# Antibody mutations at the surface of a Providencia DUF3850 protein

The target, a DUF3850 domain-containing protein from Providencia: MKNSETKNIQIGFDPAAPENVDYSISSHLVRHHDLKIAPKYFNRIISGEKTAEIRRNDRDFRSGDMMTLREFRSIIQTYPNHPAARYTGRTVGCCITDVVIVNEVFPDLLRGKPELVMLSFHVIHING

The starting antibody Fv: VH: EVTLKESGPALVKPTQTLTLTCTFSGFSLSSGDLYVGWIRQPPGKALEWLANINLFHYKLYNPSLKNRLTISKDTSKNQVVLTMTNMDPVDTATYYCARIKTLFFAVWGQGTMVTVSS VL: DIQMTQSPSSLSASVGDRVTITCLASEDIYSLLAWYQQKPGKAPKLLIYAASKLQSGVPSRFSGSGSGTDYTLTISSLQPEDFATYYCQQYLNLPLTFGGGTKVEIK

This is the structural model for those sequences.
């Protein structure tokens, strides 16, 4: 099996971002991550109450990266194949401010387990 | 506890460039990244958002003023700098810097009055 | 751009009165609204965020409510230090926009 499932890392602009966002960092393009988030946590992020996320380290998350969190309804309680029932259309753009590798904090508990990161972040824009 | 203080000229002539500095104090490493915005208020008028910056150089500008504004930071001095080109008497206002949470302004500086006249 | 309309533009009230200030958004802003208090010669101070959440250190006589396009700031029993101008601000979309203000004066 080829490990060709490249994570959805975009370099450059976020098409969901408002046109007045300036991504310029010296001469380099900004790294972008595209992620799903449940409505409960989406609401807490846009309210200002939630400033961190725990994720599998399935891509190269770095401080200074952008991430677009796309609100996605769980399909447990809905008709699973209905396309509109999955994404609500709301998004929030965030800048990752810190990355903690949880397995390095708790090596005895997590040796041999999938790598987990805690991502601290700030909201840059909301589209909704 | 973060506090902010604006500094810059009280009087600017038309066509000149305004440079404003926002200086932070009480910054804590445990509070994480600092996201700062600029807002102005003409005498007796509504507040108007100008620009935002975080410590990773992400910048947002009010599109009505985008061609006139530049926001930057100097982390060694704990400062954010706003420049606004081609000043006009209609730009007379009190200029504030503020700490941003989400996209609302949680902590404001005292403000600095800038008058544009010949 | 999302326009924010406040009413009334001014009001007169006595200490102890219940005061209600209204903010109308030109489109649904999903409770992404903040309220500020500004005293003469001073910077604005955050009172309420997310339409109804009280900022730390703000007295409980201040409350926010509303949804969709219609939002309300209420002062349950006006105190001498509450005579000020109050502004709402939406933070759904850029540009960030403020209401025109409501001045609360001594009757």
């Amino acid at each position: 099996m080829k490990n060709s499932e490249t994570k959805n890392i975009q370099i450059g602009f976020d098409p969901a971002a408002p046109e007045n966002v300036d991504y310029s960092i010296s001469s380099h393009l900004v790294r972008h991550h595209d992620l799903k988030i449940a409505p409960k946590y989406f609401n807490r992020i846009i309210s200002g109450e939630k400033t961190a996320e725990i994720r599998r380290n399935d891509r190269d998350f770095r401080s200074g990266d952008m991430m677009t969190l796309r609100e996605f309804r769980s399909i447990i309680q809905t008709y699973p194949n209905h396309p509109a029932a999955r994404y609500t259309g709301r998004t929030v753009g965030c800048c990752i401010t810190d990355v903690v590798i949880v397995n390095e904090v708790f090596p005895d508990l997590l040796r041999g387990k999938p790598e987990l990161v805690m991502l601290s972040f700030h909201v840059i824009h909301i589209n909704g | 506890e973060v506090t902010l203080k604006e500094s810059g000229p009280a009087l600017v002539k038309p066509t000149q460039t305004l440079t404003l500095t926002c200086t932070f104090s009480g910054f804590s490493l445990s509070s994480g990244d600092l996201y700062v915005g600029w807002i102005r208020q003409p005498p007796g008028k509504a507040l108007e958002w100008l620009a935002n910056i975080n410590l990773f150089h992400y910048k947002l500008y009010n599109p009505s003023l985008k061609n006139r504004l530049t926001i930057s930071k100097d982390t060694s001095k704990n400062q954010v700098v706003l420049t606004m080109t081609n000043m006009d008497p209609v730009d007379t206002a009190t200029y504030y810097c503020a700490r941003i949470k989400t996209l609302f302004f949680a902590v404001w500086g005292q403000g600095t009055m800038v008058t544009v006249s010949s | 751009d999302i326009q924010m309309t406040q009413s009334p533009s001014s009001l007169s009230a006595s200490v102890g009165d219940r005061v209600t200030i209204t903010c109308l958004a030109s489109e649904d802003i999903y409770s992404l609204l903040a309220w500020y208090q500004q005293k003469p010669g001073k910077a604005p101070k955050l009172l309420i965020y997310a339409a109804s959440k009280l900022q730390s250190g703000v007295p409980s006589r201040f409350s926010g409510s509303g949804s969709g396009t219609d939002y309300t700031l209420t002062i349950s029993s006006l105190q001498p230090e509450d005579f000020a101008t109050y502004y709402c601000q939406q933070y759904l979309n850029l540009p960030l926009t403020f209401g025109g203000g409501t001045k609360v004066e001594i009757k």

Numbering runs sequentially along each chain, and antibody residues are marked VH or VL. The site centers on target strand H122–I126, which meets VH Y35, Y58, L60, T102 and L103. Beside it, VH Y58 lies against a largely hydrophobic patch that includes target M66 and C95. Target I46, S47 and E49, around a helix end, meet VL L32, A50 and K53.

Every effect described here rests on a computed assessment of a predicted structure, and nothing is measured. Each trial is compared with the reference, the best design so far.

## CDR-H1 and CDR-H2 against the strands

What does VH Y58R do? It is predicted to be deleterious. The tyrosine rests against target Y23, I25, V30, M66, C95 and I124 and hydrogen-bonds to the G64 backbone. The arginine variant cannot be placed reliably, but a charge probably suits this nonpolar patch poorly.

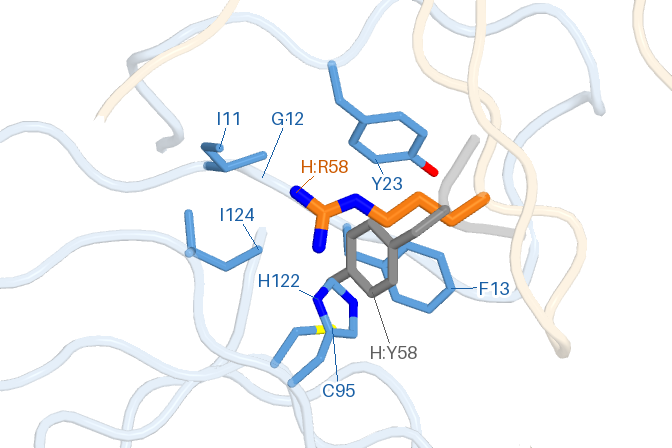
VH Y58R near target Y23, C95, H122 and I124, with the old side chain gray, the new one orange and target residues blue. Each close-up shows one of several predicted models, with close polar atoms joined by dashes; the discussion ignores those that don't recur across predictions.

How does VH L34F fare? It is predicted to be beneficial and becomes the reference. Both side chains only graze target H122, so direct contact does not explain the gain. Elsewhere, VH Y35 gains a hydrogen bond to the target V123 backbone, and VH Y58 to the target M66 backbone. The larger ring may adjust how the loops sit.

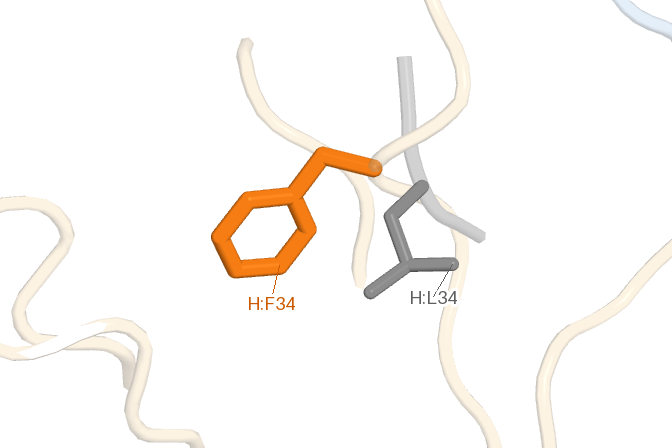
VH L34F, with no target residue close enough to draw.

What follows from VH Y58D + L60F + T102R? The variant is predicted to bind far more weakly and has no dependable pose. In the reference, VH Y58 and L60 both cover target I124, while VH T102 contacts target I46 and V123 and hydrogen-bonds to the G48 backbone. New charges at these largely nonpolar spots are plausible causes, though no mutation is isolated.

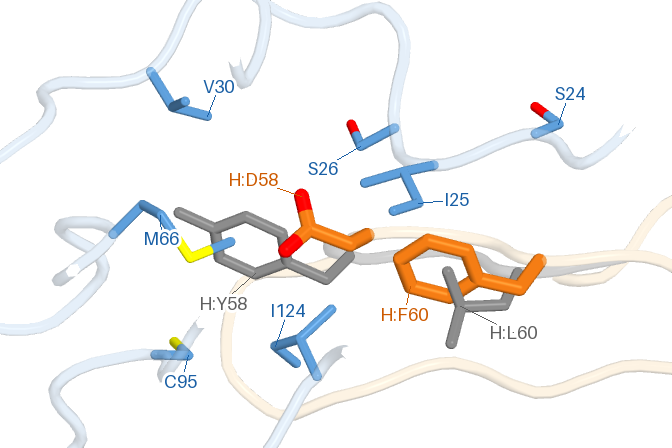
VH Y58D + L60F laid onto the earlier design's pose, near target I25, V30, M66, C95 and I124.

How does VH Y35Q + VH T102L + VL L32V compare? It is predicted to be strongly deleterious, and its new contacts are uncertain. Beforehand, VH Y35 lies against target H122 and V123, and VL L32 against target I46 and I126. Valine shortens that VL side chain, and leucine lacks the VH T102 hydroxyl. Any of the changes could contribute.

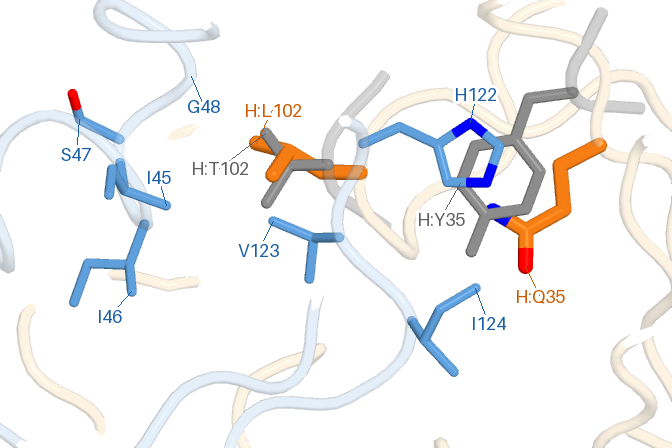
VH T102L + Y35Q with target I45–G48 and H122–I124.

What about VH Y35R alone? Much weaker binding is predicted, with no reliable placement. Tyrosine offers a flat ring to target H122 and a hydrogen bond to the V123 backbone. A long, flexible, charged side chain appears to be a poor substitute beside this strand.

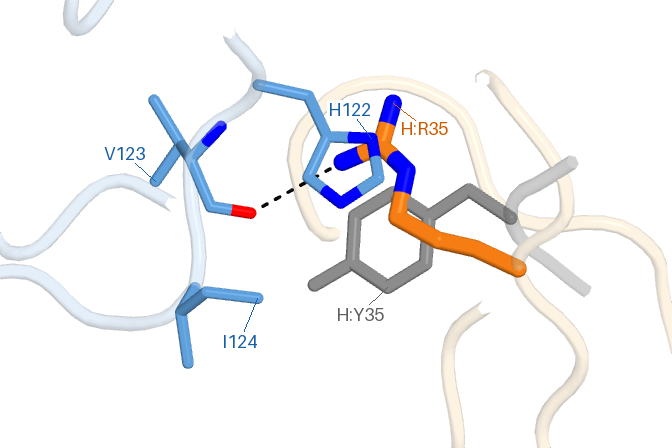
VH Y35R beside target H122, V123 and I124.

Where does VH F34T + VH Y35L + VL P95D rank? It is predicted to be deleterious. VH L35 still meets target H122, but its side chain cannot hydrogen-bond to V123. VH position 34 stays marginal, and VL D95 just reaches target N20. New contacts, including VH H57 with target I25, do not make up the difference. Losing either aromatic ring may matter.

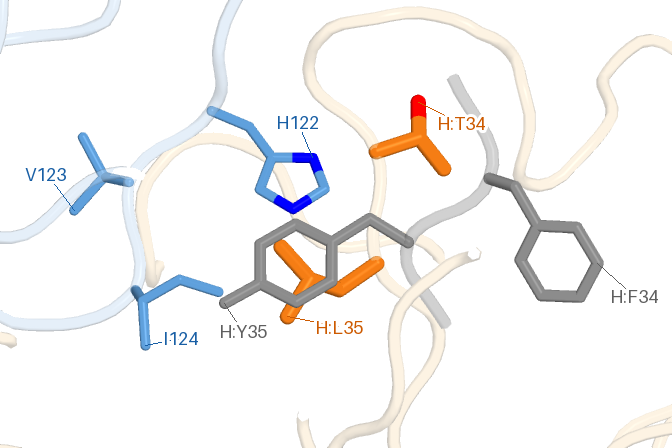
VH Y35L + F34T with target H122, V123 and I124.

## CDR-L3 and CDR-H2 near the target's N-terminal loop

What is the effect of VL P95Y? This variant is predicted to bind more weakly. Neither residue holds a steady contact with the target. VH Y61 and VL L94 gain backbone hydrogen bonds to target N20, while VH L60 leaves target I124. The proline may act indirectly, by shaping CDR-L3.

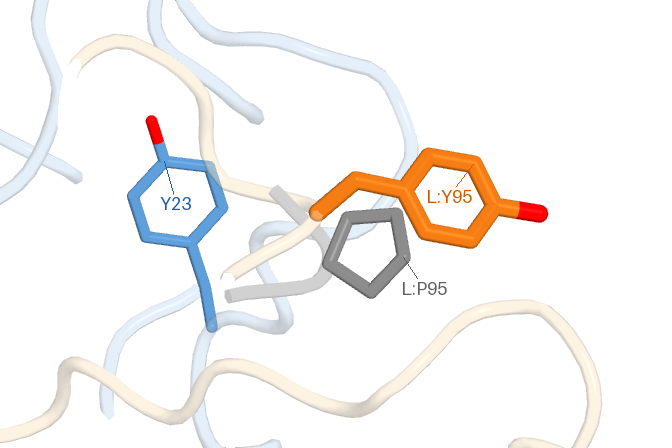
VL P95Y with target Y23.

How does VH H57Q + Y58Q + Y61S turn out? It is predicted to be strongly deleterious, leaving no trustworthy pose. VH H57 and Y61 have little contact to lose, whereas VH Y58 covers target I25, M66, C95 and I124. Exchanging that ring for a polar amide is the likeliest cause, although it is not tested alone.

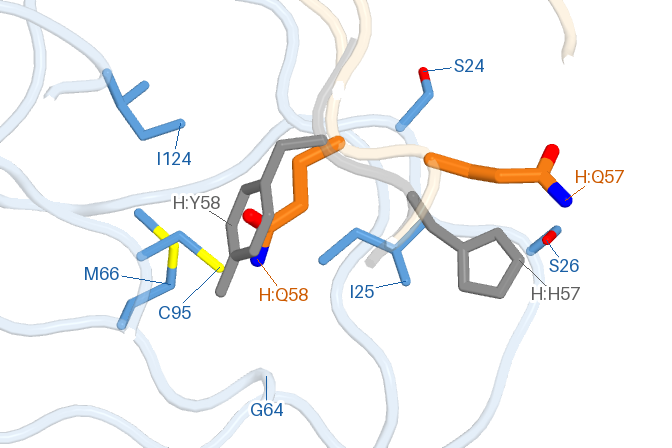
VH Y58Q + H57Q near target I25, G64, M66, C95 and I124.

What happens with VH L60Q + VL N93F + VL L94I? Binding is predicted to be far weaker, and the new arrangement is unresolved. In the reference, VL N93 and L94 only brush target I126 and V21, respectively, while VH L60 sits on target I124. Glutamine may spoil that nonpolar contact, but the VL changes could share responsibility.

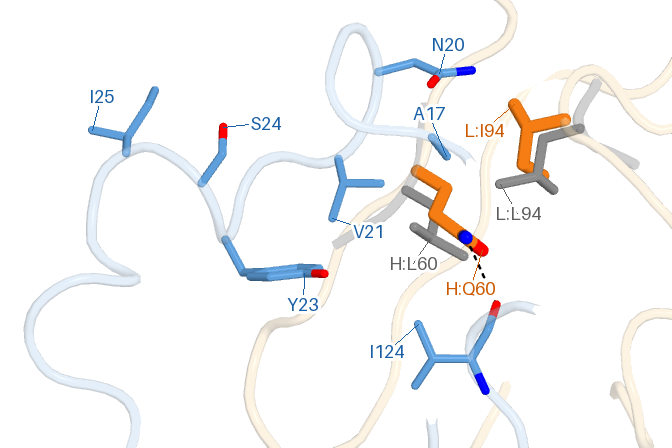
VH L60Q + VL L94I near target N20, V21, Y23 and I124.

And VH Y35Q + H57D + L60I? The combination is predicted to be neutral, so the reference stays. VH Q35 gives up the ring's packing but keeps the hydrogen bond to the target V123 backbone, and VH I60 still meets target I124. The VH D57 backbone bonds to target S24, while VH Y58 loses its bond to target M66. Glutamine thus seems tolerable at VH 35 in this company, perhaps because gains offset losses.

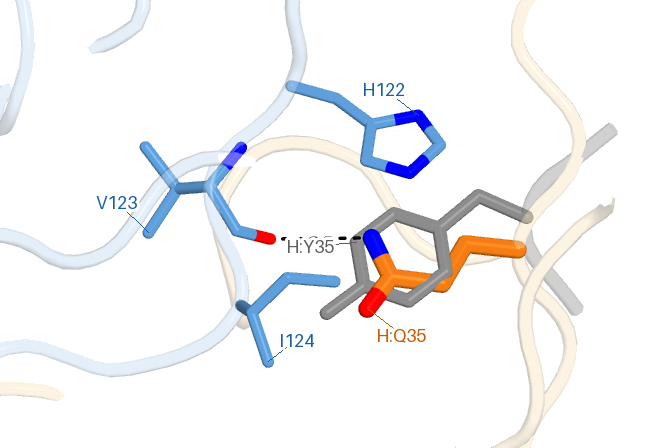
VH Y35Q beside target H122, V123 and I124.

What comes of VH Y58F + VH L60I + VL L94Y? The variant is predicted to bind more tightly, and all three mutations enter the reference. VH F58 loses the hydroxyl's hydrogen bonds but keeps a ring against target M66, C95 and I124. VH I60 shifts from target I124 to V21 and Y23. Where leucine hardly reached the target, VL Y94 lies against target V21 and H125 and hydrogen-bonds to the I124 backbone. That added reach is a plausible explanation, though the credit cannot be divided.

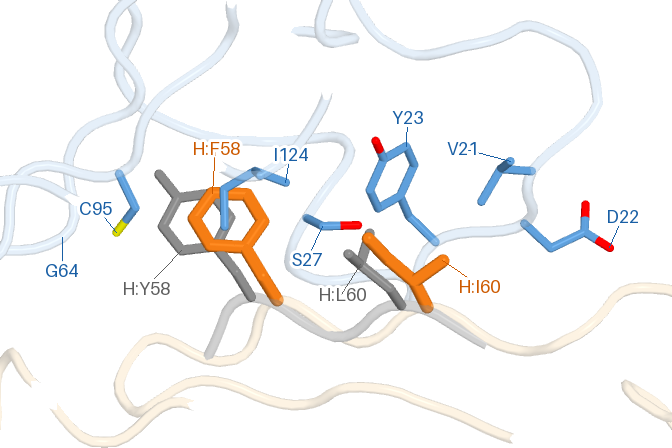
VH Y58F + L60I near target V21, Y23, G64, C95 and I124.

## Around the H122 strand and the hydrophobic patch

How does VH Y35F + VH Y61K + VL L32R fare? It is predicted to be strongly deleterious. VH F35 still contacts target H122 and I124, but has no hydroxyl for the V123 backbone. VL R32 keeps the contact with target I46 while bringing a positive charge near target R90. VH position 61 remains peripheral. Both the missing bond and charge repulsion may contribute.

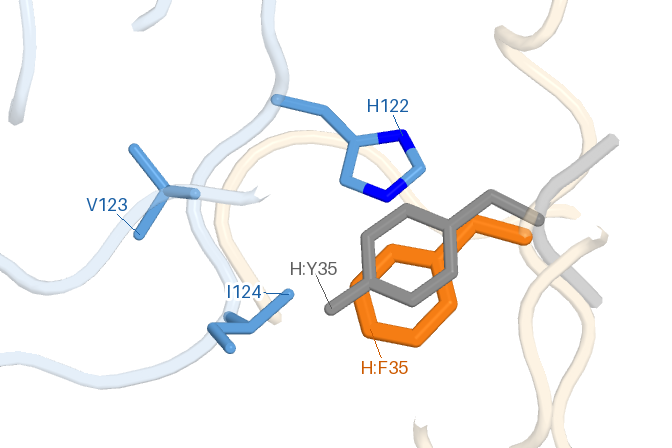
VH Y35F beside target H122, V123 and I124.

What does VH Y35R + F58Y + I60V do? Far weaker binding is predicted. VH R35 hydrogen-bonds to target H122 and the V123 backbone, but lacks tyrosine's packing against V123 and I124. VH Y58 stays on the hydrophobic patch, and VH V60 meets target N20 and V21. Arginine is the main suspect, given its earlier result alone, which suggests that keeping the backbone bond is not enough.

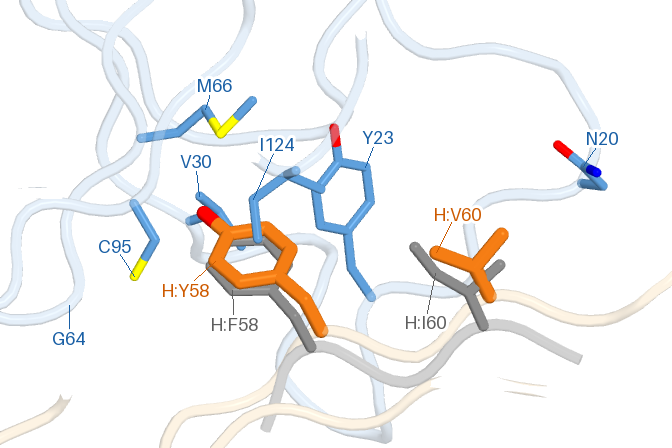
VH F58Y + I60V near target N20, Y23, M66, C95 and I124.

Where does VH Y35H + VH I60W + VL Y49P land? It is predicted to be strongly deleterious, with no reliable pose to show why. Histidine may fall short of the target V123 backbone, and tryptophan may crowd target V21 and Y23, where isoleucine fits. VL Y49 only skims target S47 and E49, but proline could distort the framework there.

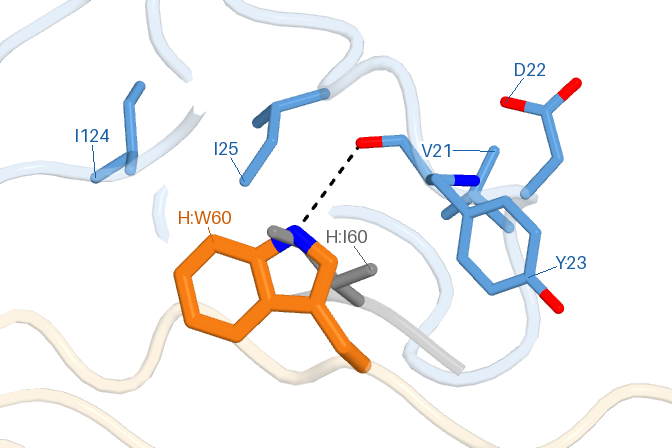
VH I60W near target V21, D22, Y23, I25 and I124.

What is the result of VH L29A + F58Y + I60V? It is predicted to be beneficial and becomes the reference. VH Y58 keeps phenylalanine's contacts, adds target Y23 and I25, and hydrogen-bonds to the G64 backbone. VH V60 trades target Y23 for N20 while keeping V21. VH position 29 has no steady target contact before or after, so contacts do not reveal its role. The same VH F58Y + I60V pair fares poorly alongside VH Y35R, which further implicates that arginine.

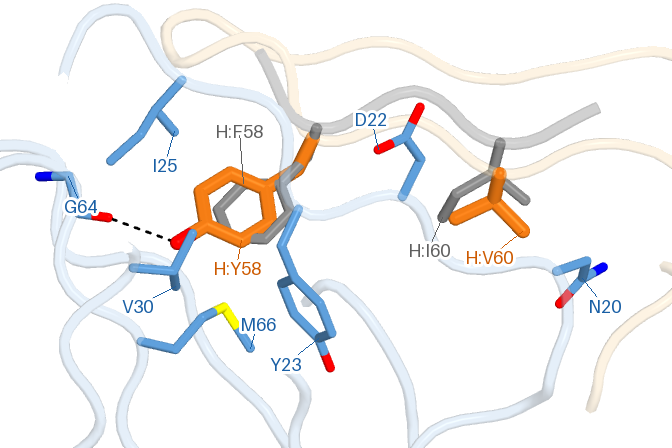
VH F58Y + I60V near target N20, Y23, I25, V30, G64 and M66.

How does VH Y35D + N54Q + F56V compare? It is predicted to bind much more weakly. VH D35 hydrogen-bonds to target H122 in place of the V123 backbone, and VH Q54 makes the opposite switch. VH F56 spans target S63, G64, C95 and T97, whereas valine merely grazes target I25. VL Y91 also loses its bond to the target S47 backbone. The loss of aromatic surface probably matters, though the effects are entangled.

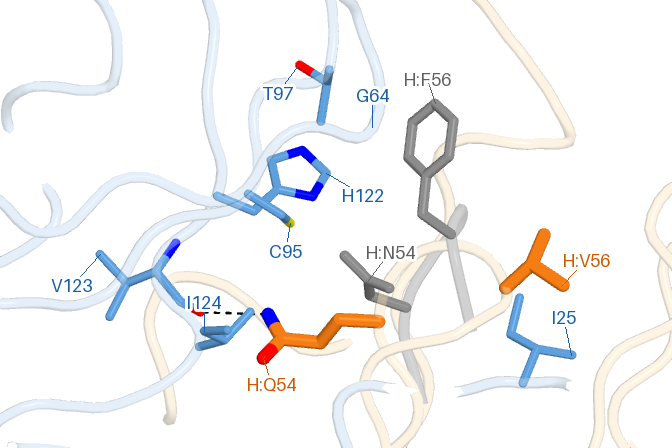
VH F56V + N54Q near target I25, G64, C95, T97 and H122–I124.

## The whole interface

The best design overall carries VH L29A + VH L34F + VH L60V + VL L94Y and is predicted to bind far more tightly than the start.

Its sequence: VH: EVTLKESGPALVKPTQTLTLTCTFSGFSASSGDFYVGWIRQPPGKALEWLANINLFHYKVYNPSLKNRLTISKDTSKNQVVLTMTNMDPVDTATYYCARIKTLFFAVWGQGTMVTVSS VL: DIQMTQSPSSLSASVGDRVTITCLASEDIYSLLAWYQQKPGKAPKLLIYAASKLQSGVPSRFSGSGSGTDYTLTISSLQPEDFATYYCQQYLNYPLTFGGGTKVEIK

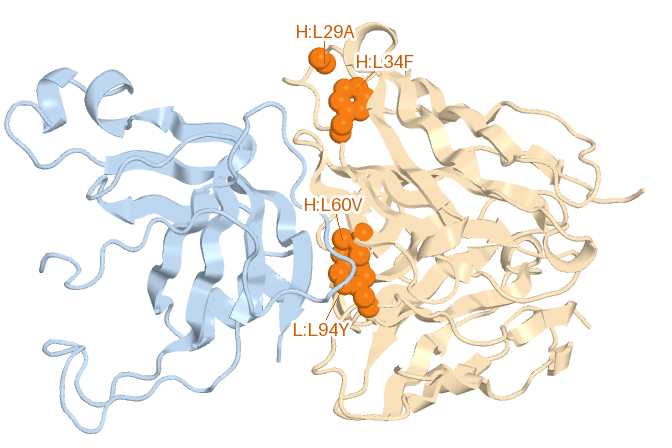
The final complex, with the target pale blue, the antibody pale orange and side chains that differ from the start as orange spheres.

The predictions favor aromatic rings over the target's M66, C95 and I124 patch. Tyrosine or phenylalanine serves at VH 58, with VH F56 alongside. Along the target strand, they favor uncharged side chains that both pack and hydrogen-bond to backbone: VH Y35 at target V123 and VL Y94 at target I124. Glutamine at VH 35 is tolerated in one combination.

VH 60 appears to suit a modest aliphatic side chain, while VH F34 and VL P95 seem to help indirectly. The best design also keeps VH T102 and L103 against target V123, VL L32 against target I46, and the salt bridge from VL K53 to target E49, though none is tested alone.

The predictions most clearly disfavor arginine at VH 35 or 58. Combined mutations also argue against other nonaromatic residues at VH 58, losing the backbone bond from VH 35, shrinking VH F56, polar or bulky aromatic residues at VH 60, and positive charge near target R90.